Q: The target is Toll-like receptor 2 from Melipona bicolor, possibly a single domain of it: MRIDARTFRVVFFLRTLDLRNNTIDRIESNAFLPLYNLHKLEPSEKRLHKLGAQQFNGLFVLNRLTLSRNAIANLDPLAFRDCSNLKELHLSGNELTTVPDAPRDLALLKTLNHGENRSSL

The starting nanobody, numbered sequentially like the target, is: EVQLVESGGGTVQPGGSLRLSCEVSGTGFKIYVSGWDRQAPGKQRELVATITIYGYTLYADSVKGRFAISRDKDKNTVYLEMNNLKPEDTAVYYCDVLYKDLRTGEPEHSWGQGTQVTVSS

All structures and binding effects here are computed, not measured.

Q: In the binder's CDR2, Tyr54 lies against the target's Asp82. What does Tyr54Arg do?

A: Predicted affinity increases, and this variant becomes the template. Arg54 forms a salt bridge with Asp82 and a hydrogen bond to the backbone of target Arg81, which probably outweigh the nearby like charge. Binder Tyr32 also gains contact with target Val61.

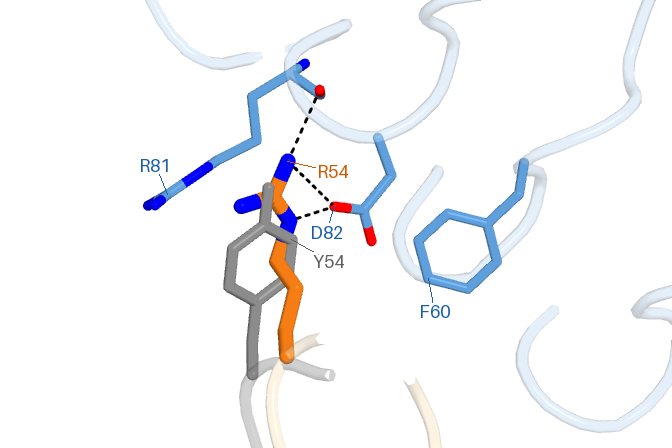
Tyr54Arg beside Phe60, Arg81 and Asp82, with the old side chain gray, the new one orange and target residues blue. Throughout, dashed lines are the polar contacts of just the one model drawn; the text goes by what most predictions agree on, which may be fewer bonds.

Q: Tyr32 in CDR1 rests on the target's Phe60 and Val61 and hydrogen-bonds to Asn85. What about Tyr32Trp with Arg54Asp, at the salt bridge?

A: The pair is computed to be unfavorable. Trp32 keeps the packing but loses the hydrogen bond, while Asp54 puts a negative charge near Asp82. Either could be responsible.

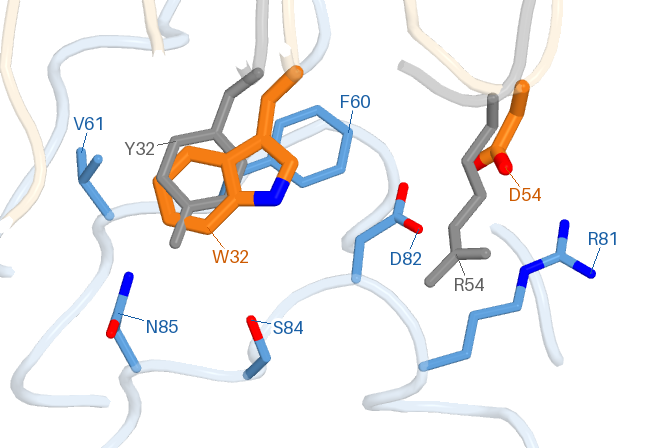
Tyr32Trp and Arg54Asp with the target's Phe60, Val61, Arg81, Asp82 and Asn85.

Q: Leu58 in CDR2 touches the target's Pro34. How does Leu58Trp fare?

A: It is expected to enhance affinity and joins the template. Trp58 spreads over the target's Ala5, Arg9, Leu33 and Pro34 and hydrogen-bonds to the Ala5 backbone, while framework Leu47 gains target Pro34 and Tyr36. The indole likely covers surface that leucine cannot reach.

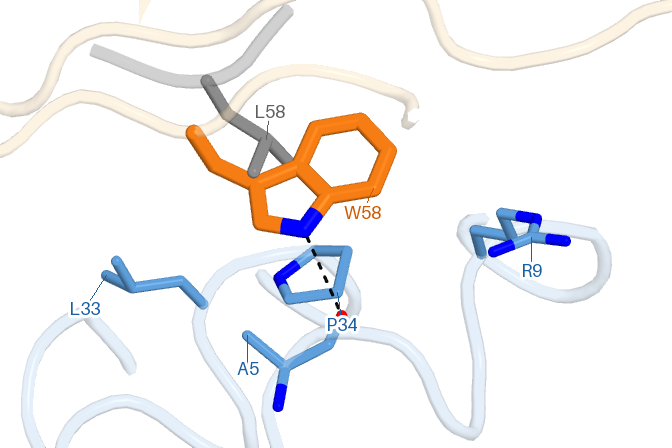
Leu58Trp with the target's Ala5, Arg9, Leu33 and Pro34.

Q: What if Trp58Ile, on that patch, is combined with Ile53Tyr, where CDR2 meets the target's Phe60?

A: Predicted affinity decreases. Tyr53 still meets Phe60, but Ile58 retains only Leu33 and Pro34. Binder Leu47 leaves Pro34, and binder His109 leaves Tyr36. Losing the indole is a plausible cause, though Tyr53 may contribute.

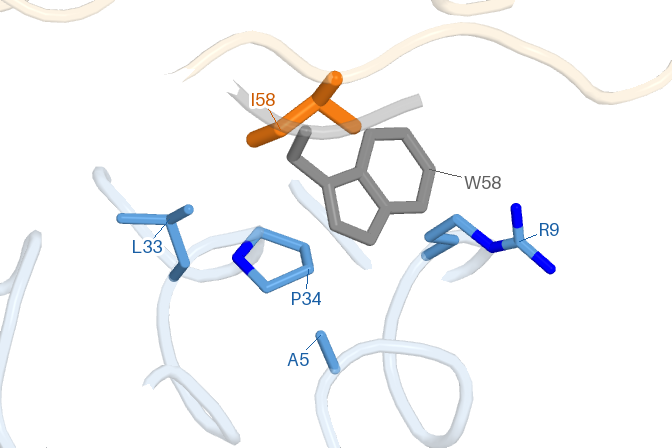
Trp58Ile with the target's Ala5, Arg9, Leu33 and Pro34.

Q: Pro107 in CDR3 sits against the target's Val61. What comes of Pro107Asp?

A: It is predicted to be neutral, so Pro107 stays. Aspartate also touches Val61, suggesting that this contact does not require the proline ring.

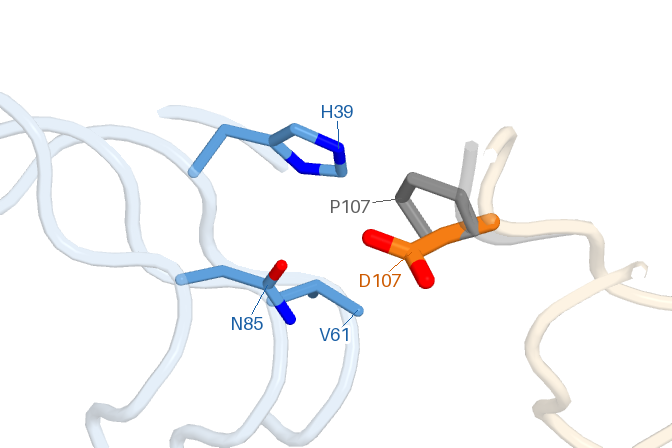
Pro107Asp near the target's His39, Val61 and Asn85.

Q: Also in CDR3, Leu98 contacts the target's Tyr36 and Val61, while His109 lies on Tyr36 and hydrogen-bonds to Asn37. What about Leu98Gly with His109Leu?

A: Together they are expected to reduce affinity sharply, and the binder shifts position. Gly98 only grazes Tyr36, and Leu109 moves to target Phe12. Binder Leu47 and Thr50 also lose Tyr36. Dismantling the packing around that ring probably explains the drop, but the substitutions cannot be separated.

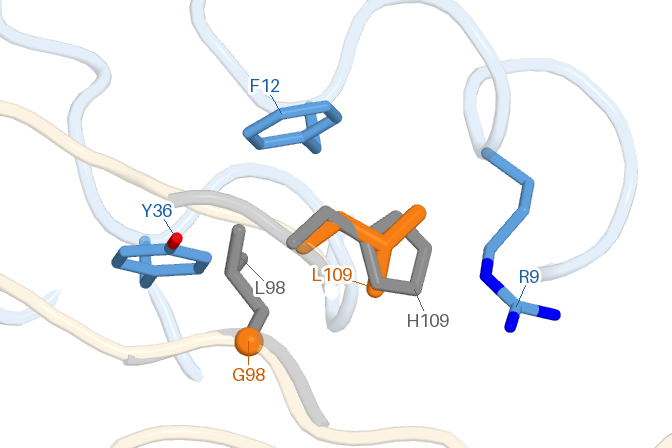
Leu98Gly and His109Leu near the target's Arg9, Phe12 and Tyr36, with the old binder laid onto the new pose.

Q: Arg54 engages the target's Asp82 and the Arg81 backbone. What does Arg54Ser do?

A: It is predicted to be deleterious. Serine hardly reaches Asp82, and a separate salt bridge between framework Asp61 and target Arg9 disappears. Serine seems to lack the length and charge this site favors.

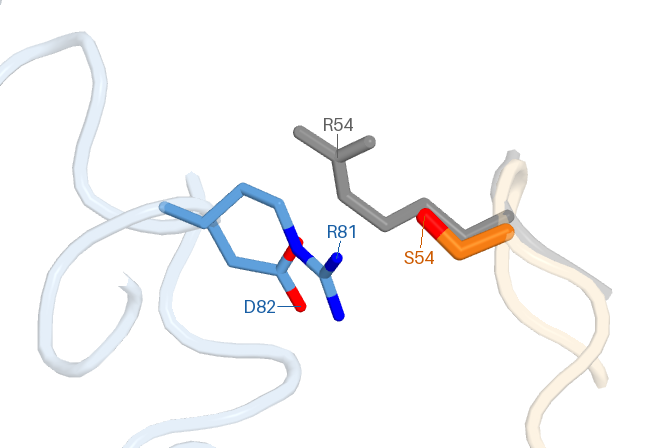
Arg54Ser beside the target's Arg81 and Asp82.

Q: Asp96 in CDR3 hydrogen-bonds to the target's Tyr36. And Asp96Tyr?

A: Predicted affinity decreases. Tyr96 packs against Tyr36 instead, while binder His109 loses its contact there, so the new side chain may crowd its neighbor.

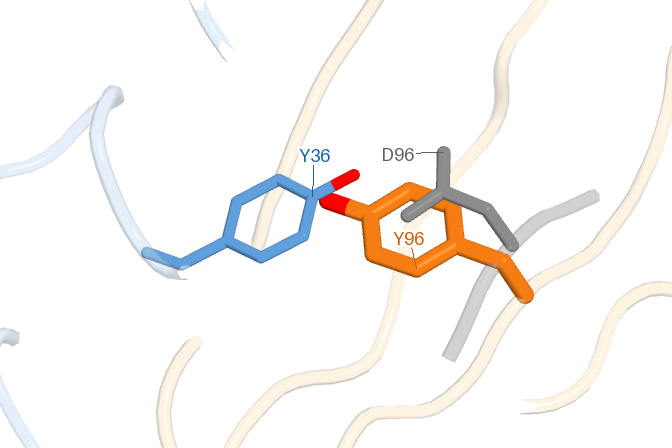
Asp96Tyr beside the target's Tyr36.

Q: Thr50 in CDR2 also touches Tyr36. What is the effect of Thr50Trp?

A: It is computed to be unfavorable. Trp50 reaches target Leu33 as well as Tyr36, and hydrogen bonds appear from binder Tyr56 and Lys100 to target Asn57 and Asn85, respectively. However, framework Leu47 loses Pro34 and Tyr36, and framework Asp37 loses Phe12. The bulky ring probably pushes the framework away.

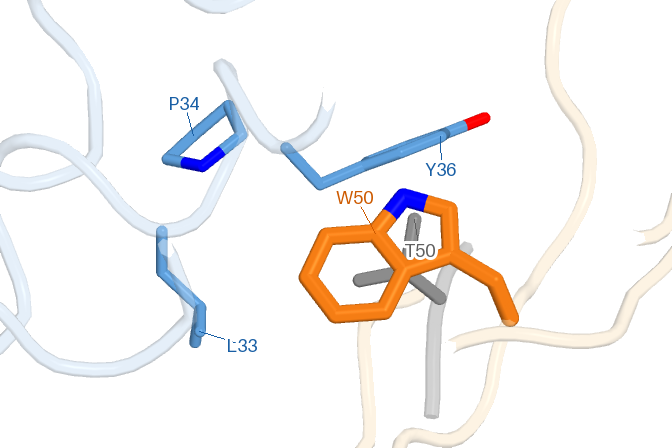
Thr50Trp with the target's Leu33, Pro34 and Tyr36.

Q: Binder Tyr32 engages Phe60, Val61 and Asn85, and Arg54 pairs with Asp82. What happens with Tyr32Ser and Arg54Gln?

A: Predicted affinity decreases greatly, and the binder cannot be placed reliably. Removing an aromatic ring and a positive charge together may leave too little to anchor it, though each one's share is unknown.

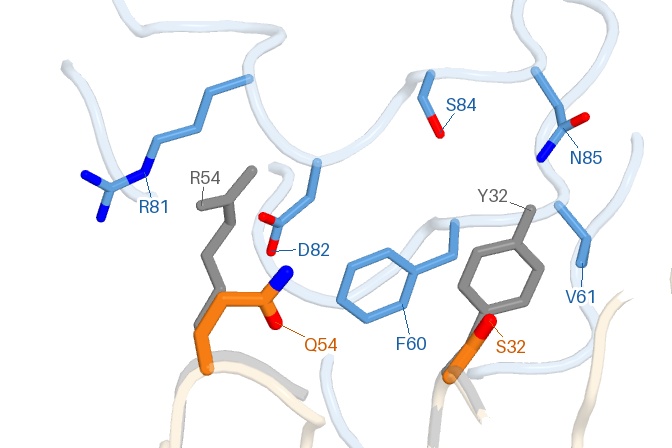
Tyr32Ser and Arg54Gln laid onto the earlier pose, near the target's Phe60, Val61, Arg81, Asp82 and Asn85.

Q: How does Asp96Phe fare in place of the hydrogen bond to target Tyr36?

A: It is predicted to be neutral and is not retained. Phe96 lies against Tyr36, and framework Asp37 loses target Phe12. Packing may compensate for the hydrogen bond. Unlike with tyrosine, His109 keeps its contact, hinting that the extra hydroxyl is poorly accommodated.

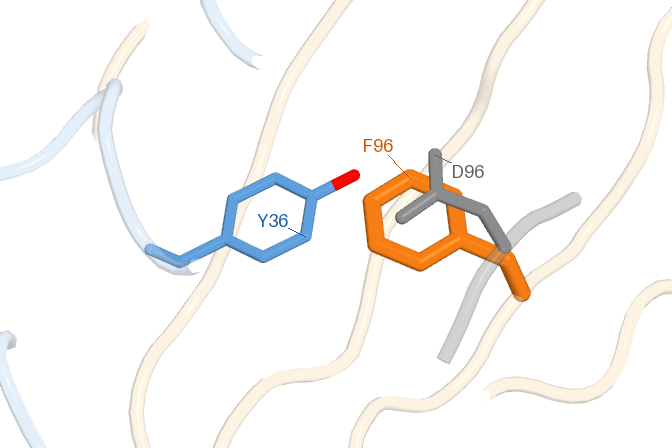
Asp96Phe beside the target's Tyr36.

Q: Leu98 spans the target's Tyr36 and Val61. What about Leu98Asp?

A: It is computed to be strongly unfavorable, and no dependable binding arrangement emerges. A likely reason is the cost of burying a carboxylate against a largely nonpolar surface.

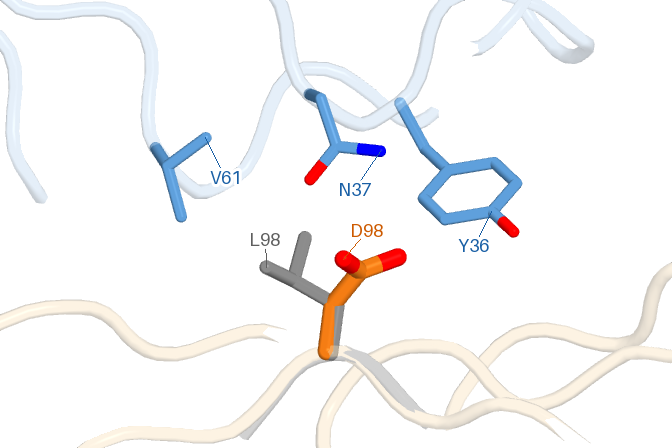
Leu98Asp laid onto the earlier pose, near the target's Tyr36, Asn37 and Val61.

Q: What does Arg54Leu do at the salt bridge with target Asp82?

A: A large decrease in affinity is predicted. Leucine scarcely touches Asp82, and the bridge from binder Asp61 to target Arg9 is lost again. A nonpolar side chain presumably suits this charged site poorly, although the contacts do not explain why it fares worse than serine.

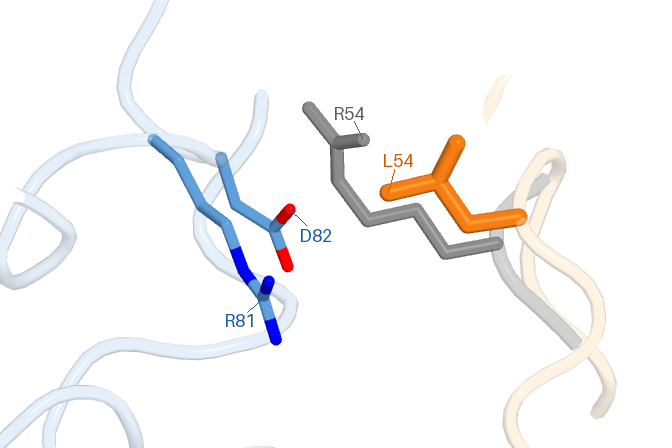
Arg54Leu beside the target's Arg81 and Asp82.

Q: And Leu98Tyr, where leucine meets the target's Tyr36 and Val61?

A: It is predicted to be strongly deleterious. Tyr98 keeps both contacts and adds target Asn37, but binder His109 loses Tyr36, Trp58 loses Leu33, and Asp61 loses its salt bridge. The ring may be too large to fit without disturbing the wider interface.

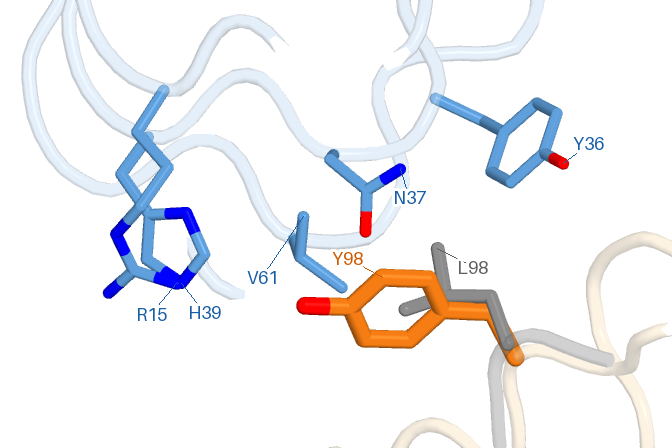
Leu98Tyr with the target's Arg15, Tyr36, Asn37, His39 and Val61.

Q: In CDR2, Ile53 touches the target's Phe60, while Tyr56 covers Leu33 and Asn57 and hydrogen-bonds to Arg81. What about Ile53Val with Tyr56Leu?

A: The pair is predicted to be beneficial, and both enter the template. Val53 and Leu56 keep the packing contacts. The bond from position 56 to Arg81 goes, but binder Arg54 gains one to Asn57. Smaller side chains may let the loop settle better, though neither can be credited alone.

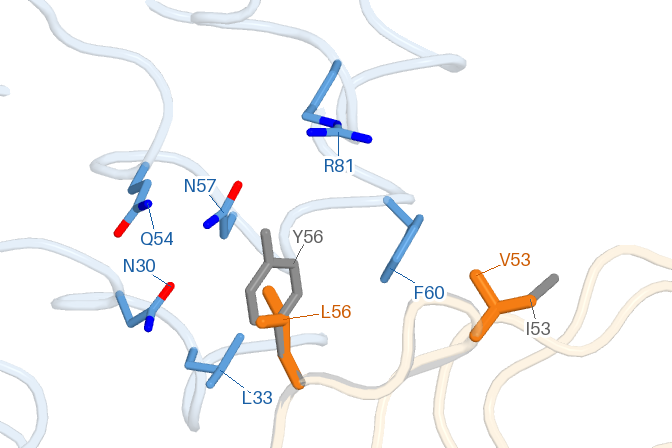
Ile53Val and Tyr56Leu with the target's Asn30, Leu33, Asn57, Phe60 and Arg81.

Q: Tyr32 contacts the target's Phe60, Val61 and Asn85, and Asp96 bonds to Tyr36. What follows from Tyr32Val with Asp96Ser?

A: Predicted affinity is essentially unchanged, so the template stands. Val32 keeps only Phe60, and Ser96 just brushes Tyr36. Binder Lys100 now rests on Phe60 and hydrogen-bonds to its backbone and to target Ser84, perhaps offsetting those losses.

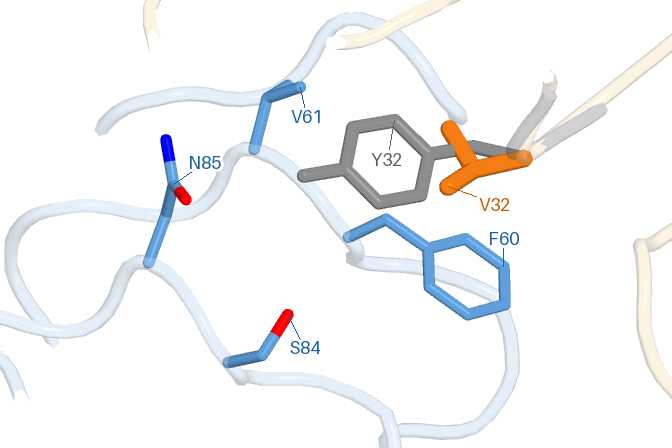
Tyr32Val with the target's Phe60, Val61, Ser84 and Asn85.

Q: Which design is best overall?

A: The one carrying Ile53Val, Tyr54Arg, Tyr56Leu and Leu58Trp, all in CDR2. Its predicted affinity is far above that of the start, and its interface is modelled with confidence.

Its sequence is: EVQLVESGGGTVQPGGSLRLSCEVSGTGFKIYVSGWDRQAPGKQRELVATITVRGLTWYADSVKGRFAISRDKDKNTVYLEMNNLKPEDTAVYYCDVLYKDLRTGEPEHSWGQGTQVTVSS

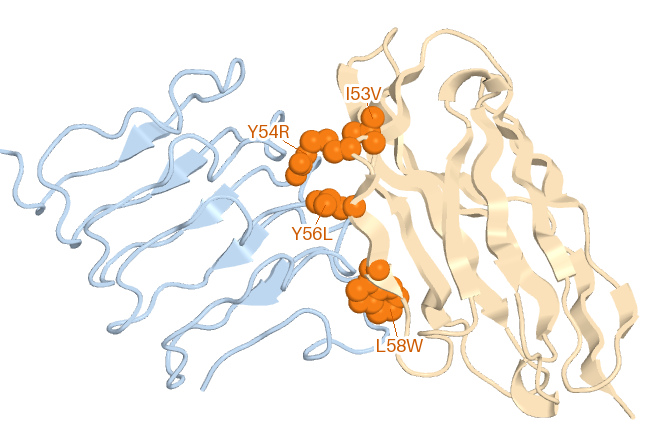
The final complex, with the target pale blue, the binder pale orange and the substituted side chains as orange spheres.

Q: What does this target want from a binder?

A: The predictions favor close-fitting cover of the target's Leu33, Pro34, Tyr36, Phe60 and Val61, flanked by polar contacts. On the binder, they favor arginine at 54 to pair with Asp82, tryptophan at 58 to cover Leu33 and Pro34 and bond to the Ala5 backbone, and leucine at 98 across Tyr36 and Val61.

Valine at 53 and leucine at 56 are favored as a pair. Tyr32, Val33 and Thr52 complete the packing on Phe60, while Val33, Leu47, Thr50 and His109 surround Tyr36. Positions 96 and 107 tolerate some change without a predicted gain.

The predictions argue against serine or leucine at 54, aspartate at 98, and crowding Tyr36 with tryptophan at 50 or tyrosine at 96 or 98. Added bulk appears to help only when it reaches new surface without displacing its neighbors.